Side-chain substitutions in a minibinder against orotidine 5'-phosphate decarboxylase

The surface that the binder covered was a hydrophobic stretch of helices beside an exposed strand edge, bordered by charged and polar side chains. It belonged to orotidine 5'-phosphate decarboxylase from Gammaproteobacteria, an enzyme of pyrimidine biosynthesis, and the sequence shown may be only part of that protein. All structures and binding effects described here were predicted by a model, and none is an experimental observation.

Target sequence: MKTKKVHSILHNVIDPSSCRLKIGKEMFTRFGPQFVTQLQQQGFDIFLDLKFHDIPNTVARAVAAAADLGVWMVNVHASGGSRMMRAAKESLSSFGKEAPLLTAVTVLTSMDQSDLH

Starting binder, 89 residues: MKKLLKVLKEIAKELGEAGELLARIYEIAIKINPSAFDEPNFTFPAELTFKKTPDRYIKIRFGDGKVRVEVFYADPNNPRTEIFEYLLN

The two are predicted to dock like this:
Amino acid sequence: MKTKKVHSILHNVIDPSSCRLKIGKEMFTRFGPQFVTQLQQQGFDIFLDLKFHDIPNTVARAVAAAADLGVWMVNVHASGGSRMMRAAKESLSSFGKEAPLLTAVTVLTSMDQSDLH
Amino acid sequence: MKKLLKVLKEIAKELGEAGELLARIYEIAIKINPSAFDEPNFTFPAELTFKKTPDRYIKIRFGDGKVRVEVFYADPNNPRTEIFEYLLN
Repeated sequence: MKTKKVHSILHNVIDPSSCRLKIGKEMFTRFGPQFVTQLQQQGFDIFLDLKFHDIPNTVARAVAAAADLGVWMVNVHASGGSRMMRAAKESLSSFGKEAPLLTAVTVLTSMDQSDLH
Repeated sequence: MKKLLKVLKEIAKELGEAGELLARIYEIAIKINPSAFDEPNFTFPAELTFKKTPDRYIKIRFGDGKVRVEVFYADPNNPRTEIFEYLLN
């Protein structure tokens, strides 16, 4: 299997508003919320990929905090159950159109099988 | 630190617009937490997707004395991954 190099790959990607940046636990821990807000000021849409998983009230407060940052998308673990996921969704009700997308991650396969998805 | 910015400018010349976006992301990160870049085994895992070509995404990692850029194409007619590495020396 041959790996192509460099010149054919990254056409027409200058405008941050044309792309989305995923920020996970390590990036968020090291650079914090001001990294998120400054990137958004540059035009990036931010997917805050922290996969919240805790008791319902804690997750609701975390999701609301992400909404306060103005992120495009935030997620939780589906394994946290319906009460947690409902609390998370309800925490966004006051944000209206400014609310992030809220998704739930399922753990059907381990990341060591990540080649399958 | 000055070595990484120099490499990112060289990447911008070779990768074009994507290299410029990488440089912008890095400049923000290093202003916020410069000491993170001094830690051993630090990586800067950034993942970009594009609104016009959602079947293509880019993973970028700084670390181990290099910048590694992986471009994934999920095009069903020609699925592939391309890997680029640049030394930070």

In the starting model, the binder's second helix lay across target Ile14, Phe31, Phe35 and Leu39, while its first strand paired with the target backbone at Arg20 and Lys22. Each trial altered the incumbent, meaning the best design so far, and was compared with it. Substitutions always refer to the binder.

Trial 1, p.Glu47Asp, left predicted binding essentially unchanged. On the binder's first strand, Asp47 kept the backbone hydrogen bond, packing and salt bridge that glutamate had made with target Lys22, although contacts with target Lys5 and Leu10 lapsed elsewhere. Either length of acidic side chain apparently reached the lysine. The starting design remained the incumbent.

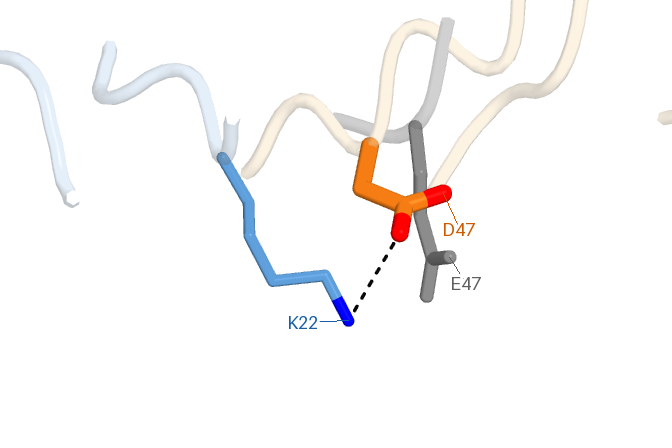
p.Glu47Asp beside target Lys22, with the old binder laid onto the new pose; in close-ups the old side chain is gray, the new one orange and target residues blue. Here and below, any dashes link polar atoms that lie close in one sampled model; some don't hold up in repeat predictions, and the text doesn't count them.

With p.Leu21Phe/p.Ile32Tyr/p.Phe37Leu in trial 2, predicted binding was greatly reduced. Binder Leu21 had rested against target Ile14 and Pro16, Ile32 against Phe31, Gln34 and Phe35, and binder Phe37 against target Phe31. The variant could not be placed reliably, so its contacts were unknown. The new rings on the second helix may have crowded the interface, or the smaller Leu37 may have left a gap.

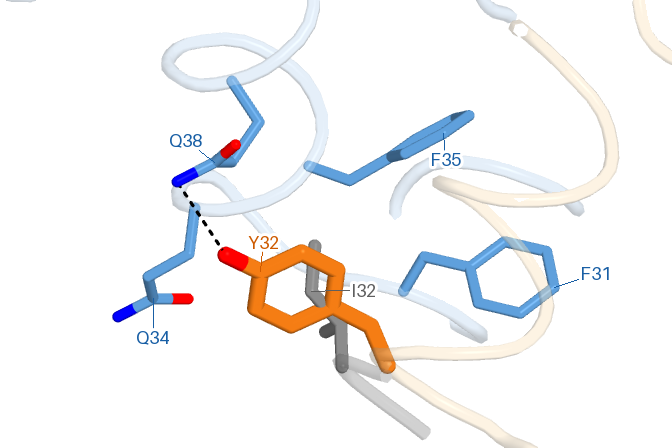
p.Ile32Tyr with target Phe31, Gln34, Phe35 and Gln38.

Trial 3 introduced p.Phe42Arg, and predicted binding stayed about the same. In a binder loop, Phe42 had touched target Arg30 and Phe31. Arginine kept only the Arg30 contact and brought like charges close together, while binder Phe44 also came to lean on Arg30. The ring at position 42 therefore seemed dispensable, but the substitution was not kept.

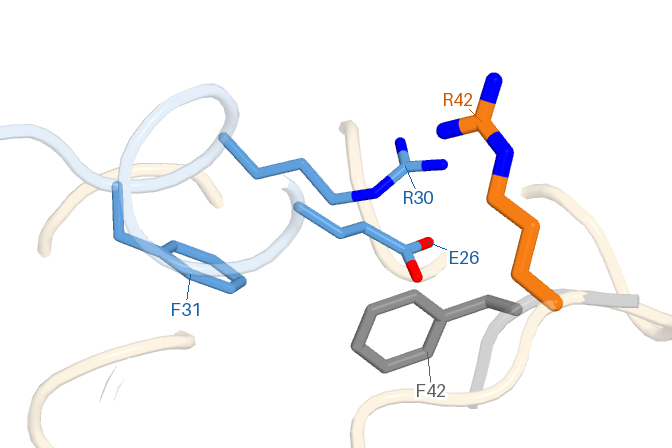
p.Phe42Arg with target Glu26, Arg30 and Phe31.

Predicted binding was sharply reduced by p.Ala29Val/p.Arg56Asn/p.Ile83Ala in trial 4. No dependable complex emerged. Binder Ala29, on the second helix, had sat against target Phe31 and Phe35, whereas Arg56 had only grazed target Ile9 and Val13, and Ile83 had no lasting contact. A branched valine may not have fitted against the target's rings, though the other substitutions could have disturbed the binder's sheet.

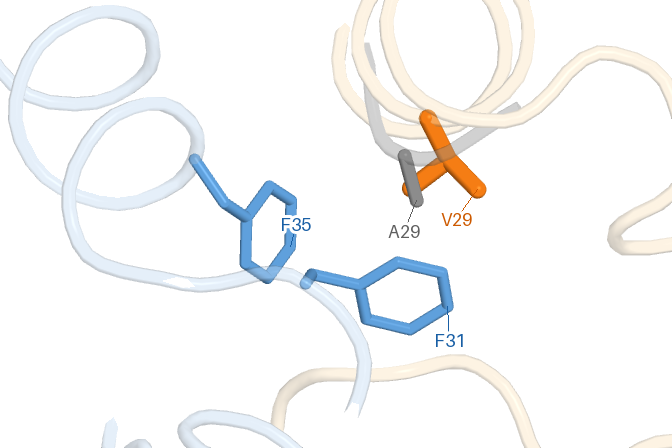
p.Ala29Val with target Phe31 and Phe35.

In trial 5, p.Leu5Met/p.Ile32Leu/p.Phe42Val improved predicted binding. Binder position 5 stayed clear of the target. Leu32 retained target Gln34 and Phe35, Val42 retained Arg30, and both let go of Phe31. Elsewhere, binder Arg24 and Thr43 gained hydrogen bonds to target Gln42 and Glu26, respectively, and binder Tyr26 met target Met27, while a few other packing contacts lapsed. The reshaped side chains may have let the binder settle more favorably, but none could be credited alone. This variant became the incumbent.

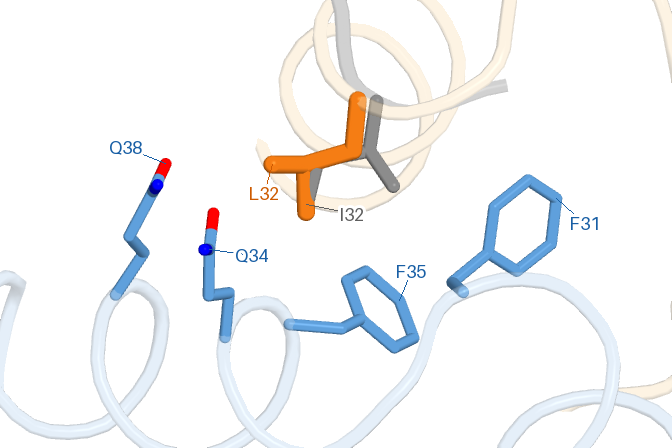
p.Ile32Leu with target Phe31, Gln34, Phe35 and Gln38.

Trial 6 tested p.Leu21His, which reduced predicted binding. On the binder's second helix, leucine had nestled among target Ile14, Pro16 and Phe44. Histidine kept Phe44 and reached Cys19 but lost the other partners, and binder Glu17 also slipped off target Ile14. A flat, polar imidazole was probably a poorer match than leucine for this nonpolar patch.

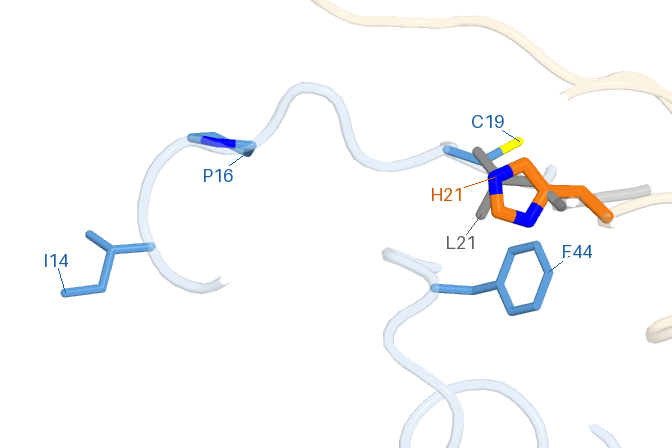
p.Leu21His with target Ile14, Pro16, Cys19 and Phe44.

For p.Phe37Tyr/p.Phe50Val/p.Arg56Ser, trial 7, predicted binding was heavily reduced. The variant's position on the target was uncertain. Binder Phe37, on the third helix, had contacted target Phe31, and Phe50, on the first strand, had covered target Ile14 and Cys19; Arg56 had no steady partner. Adding a hydroxyl at one hydrophobic contact and removing bulk at another could each have been costly.

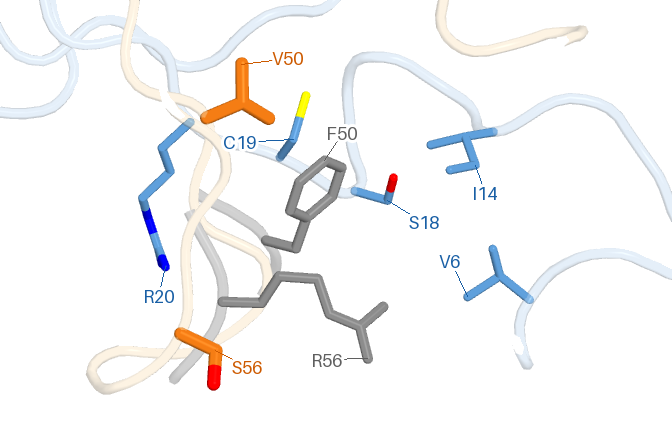
p.Phe50Val and p.Arg56Ser, laid onto the earlier pose, with target Val6, Ile14, Ser18, Cys19 and Arg20.

Trial 8, p.Leu32Phe/p.Lys51Asn/p.Glu82Lys, also greatly reduced predicted binding. No convincing arrangement of the chains was found. Binder Lys51, just past the first strand, had formed a salt bridge with target Asp45 and hydrogen bonds to the backbone of Ser17 and Ser18. Neutral asparagine could not supply that salt bridge, and a ring at binder position 32 may have fitted poorly against target Gln34 and Phe35. Binder Glu82 had made no regular contact.

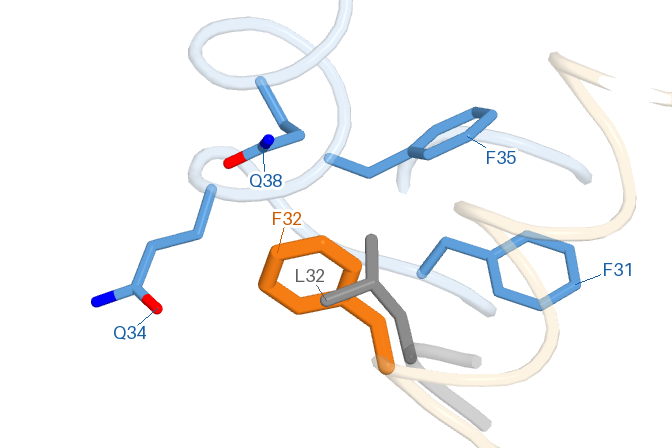
p.Leu32Phe with target Phe31, Gln34, Phe35 and Gln38.

The combination p.Ile28Leu/p.Asn33Tyr/p.Pro45Asp in trial 9 left predicted binding much reduced. Binder Ile28 had fitted among target Phe35, Gln38, Leu39 and Gln42, and Asn33 had hydrogen-bonded to the target backbone at Arg30 while touching Phe31. Tyrosine was unlikely to reproduce that short polar link, and aspartate put a negative charge where binder Pro45 had met target Glu26. Without a reliable model of the complex, these explanations remained tentative.

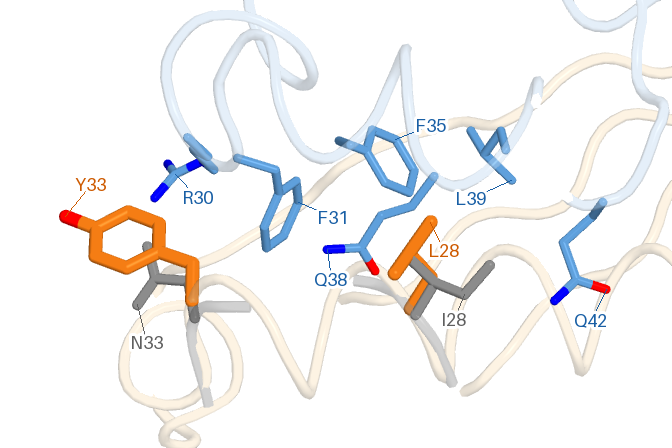
p.Ile28Leu and p.Asn33Tyr, laid onto the earlier pose, with target Arg30, Phe31, Phe35, Gln38, Leu39 and Gln42.

In trial 10, p.Arg61Val reduced predicted binding. Neither residue at this position on the binder's second strand made steady contact with the target, so the contacts offered no explanation. An effect on the binder's own fold or charge was possible.

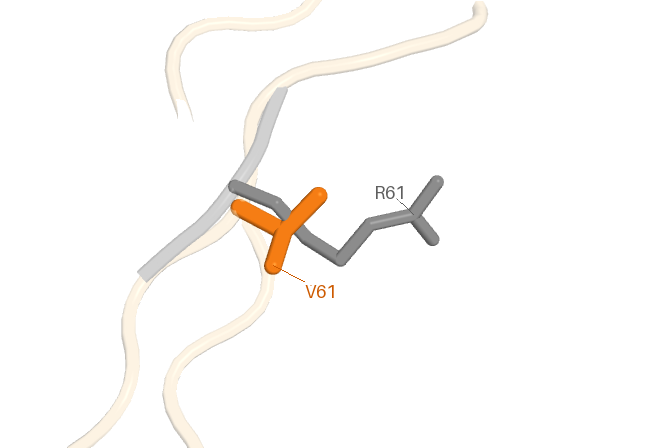
p.Arg61Val, with the old binder laid onto the new pose and no target residue near enough to draw.

Predicted binding was greatly reduced in trial 11 by p.Asn33Asp/p.Ala36Asp/p.Phe84Tyr. The model could not settle on a pose. Binder Asn33 and Ala36 had both adjoined target Phe31, while Phe84 had no consistent partner in the incumbent. Carboxylates beside an aromatic ring would be costly to bury, and aspartate lacks the amide with which Asn33 may have donated its hydrogen bond to the target backbone.

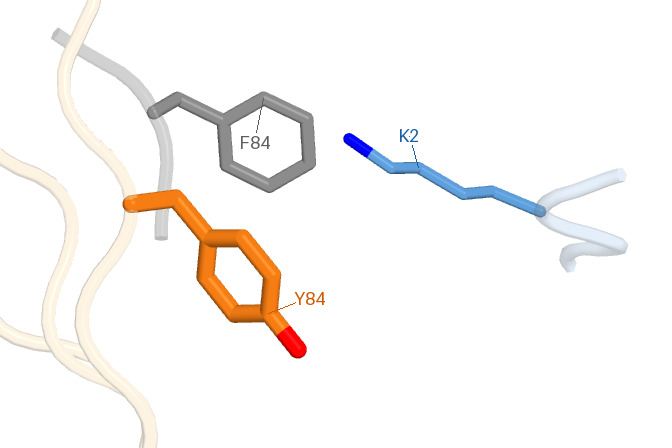
p.Phe84Tyr, laid onto the earlier pose, with target Lys2.

Trial 12 brought p.Ala29Asn/p.Phe44Met/p.Phe50Val and a severe reduction in predicted binding. Again the placement was unreliable. Binder Phe44 had lain against target Met27, Arg30 and Phe31, with its backbone hydrogen-bonded to Glu26. Methionine preserved its hydrophobic character, but Asn29 put a larger, polar group where alanine had met target Phe31 and Phe35, and Val50 removed a ring from beside target Ile14 and Cys19. Their separate effects were unresolved.

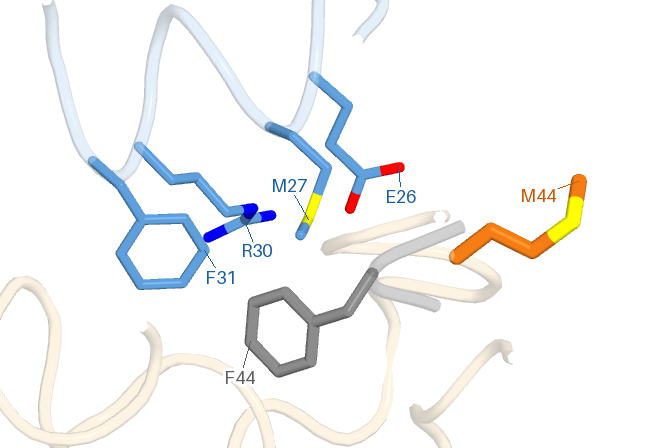
p.Phe44Met, laid onto the earlier pose, with target Glu26, Met27, Arg30 and Phe31.

With p.Glu20Leu in trial 13, predicted binding was improved. Glutamate on the binder's second helix had found no steady partner, whereas leucine reached target Ile14. Exchanging a charge for an aliphatic side chain probably extended the hydrophobic patch around binder Leu21. The variant became the incumbent.

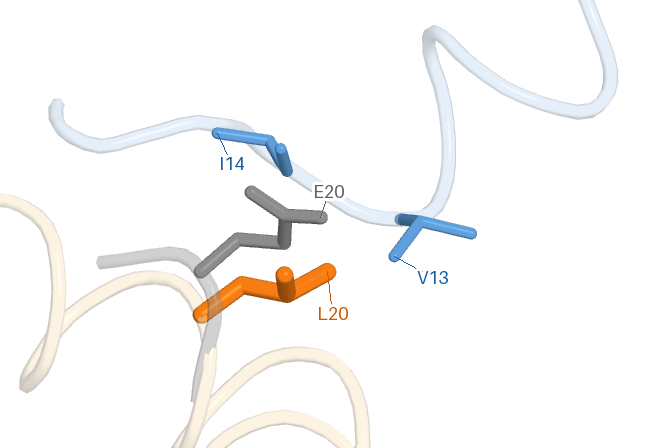
p.Glu20Leu with target Val13 and Ile14.

Trial 14, p.Glu17Lys, strongly reduced predicted binding. Near the start of the binder's second helix, glutamate had touched target Ile14 and hydrogen-bonded to the backbone of Asp15. Lysine touched only Val13. Binder Thr43 also lost its hydrogen bonds to target Glu26, and a new salt bridge from binder Glu39 to target Arg30 did not compensate. The site appeared to suit a carboxylate, which can accept a backbone hydrogen bond as lysine's ammonium group cannot.

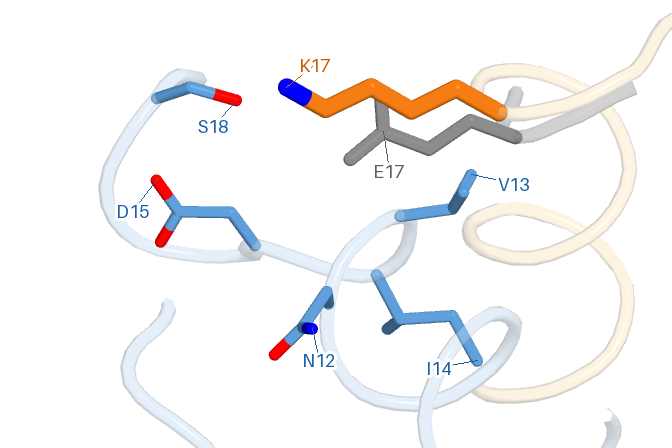
p.Glu17Lys with target Asn12, Val13, Ile14, Asp15 and Ser18.

On its own in trial 15, p.Phe50Val greatly reduced predicted binding. Valine kept the contact with target Cys19 and also touched Ile14, so local contacts did not explain the result. Farther along the binder, Thr43 and Phe44 lost their hydrogen bonds to target Glu26, suggesting that the ring had helped position the first strand. This substitution might also have accounted for trials 7 and 12, without clearing its companions there.

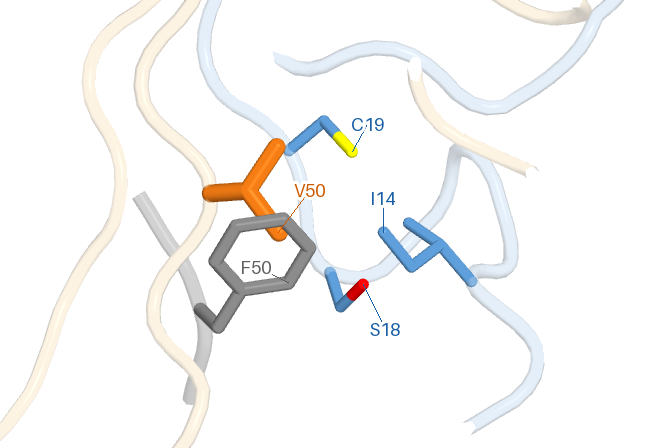
p.Phe50Val with target Ile14, Ser18 and Cys19, the old binder laid onto the new pose.

In trial 16, p.Tyr26Gln/p.Leu32Thr/p.Pro45Arg left predicted binding substantially reduced. Binder Gln26 lost tyrosine's contact with target Met27, and Arg45 merely brushed Met27 where proline had met Glu26. Thr32 kept target Gln34 and Phe35 and hydrogen-bonded to Gln38. However, the binder shifted, separating its Ile25 from target Phe35 and breaking its backbone hydrogen bonds to Glu26. The new polar link apparently could not offset the altered seating.

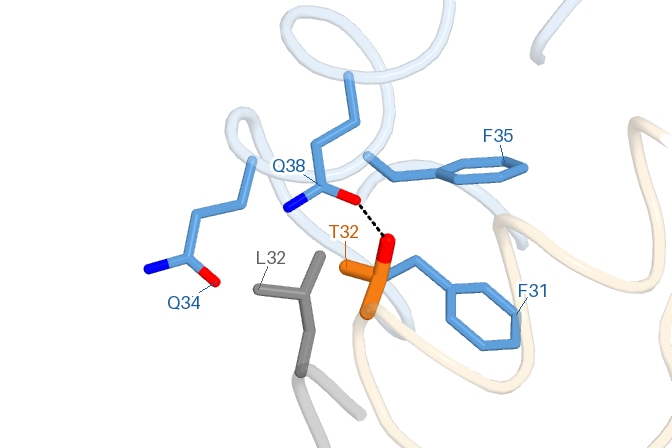
p.Leu32Thr with target Phe31, Gln34, Phe35 and Gln38.

Trial 17 combined p.Phe44Leu/p.Pro45Glu/p.Leu87Glu, and predicted binding was improved. Binder Leu44 kept target Met27 and Phe31, gave up Arg30, and packed against Glu26 instead of hydrogen-bonding to it. Glu45 scarcely reached target Met27, and position 87 stayed off the interface. Binder Ala18 and Ala36 gained contacts with target Leu10 and Arg30, respectively, while Tyr26 left target Met27 and Thr43 kept only its backbone bond to Glu26. A smaller residue at 44 may have eased the fit, but the glutamates could also have contributed. All three were kept.

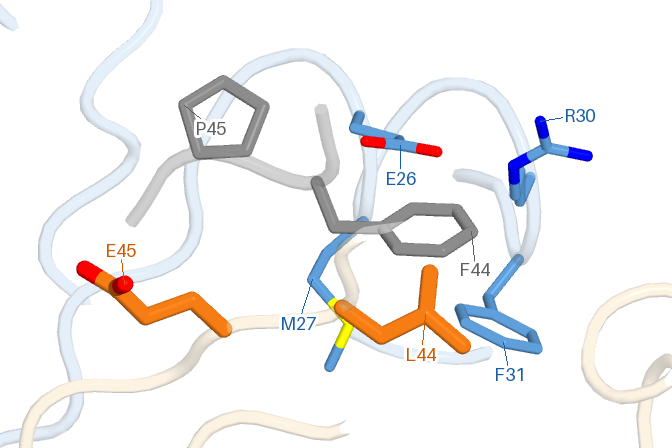
p.Phe44Leu and p.Pro45Glu with target Glu26, Met27, Arg30 and Phe31.

That variant was the best overall, with a confidently modelled interface and predicted binding greatly improved over the start. It carried p.Leu5Met/p.Glu20Leu/p.Ile32Leu/p.Phe42Val/p.Phe44Leu/p.Pro45Glu/p.Leu87Glu.

Final sequence: MKKLMKVLKEIAKELGEAGLLLARIYEIAIKLNPSAFDEPNVTLEAELTFKKTPDRYIKIRFGDGKVRVEVFYADPNNPRTEIFEYELN

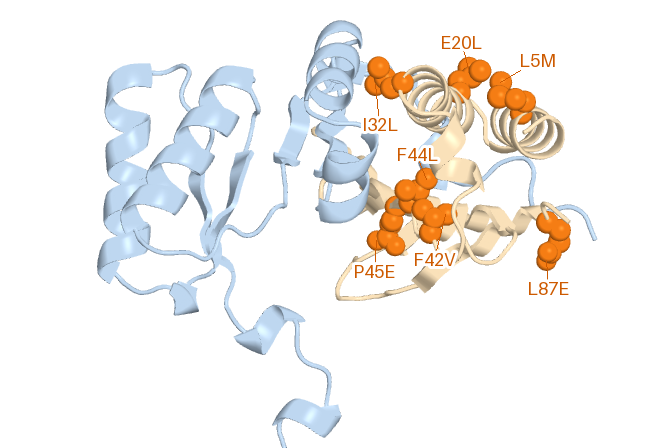
The whole final complex, with the target pale blue, the binder pale orange and side chains that differ from the start as orange spheres.

For this target, the predictions favored hydrophobic cover of two patches. Around target Ile14, Pro16, Cys19 and Phe44, single substitutions supported binder Leu21, Phe50 and Leu20, although the Leu20 contact was not evident in the final model. Around target Met27, Phe31, Phe35 and Leu39, the best design used aliphatic residues at binder positions 25, 28, 32 and 44, alanines at 29 and 36, and Phe37. Position 42 needed no ring.

The favored polar contacts were strand pairing of binder positions 47 and 49 with target Lys22 and Arg20, an acid of either length at 47, and Glu17 beside target Ile14. The best model also linked binder Lys51 to target Asp45, Asn33 to the Arg30 backbone, Arg24 to Gln42 and Thr43 to Glu26, though none was tested alone. The predictions argued against lysine at binder position 17, histidine at 21, and valine at 50 or 61. Less certainly, since they came only in combinations, they disfavored rings or threonine at 32, larger residues at 29, and carboxylates at 33 and 36 beside target Phe31.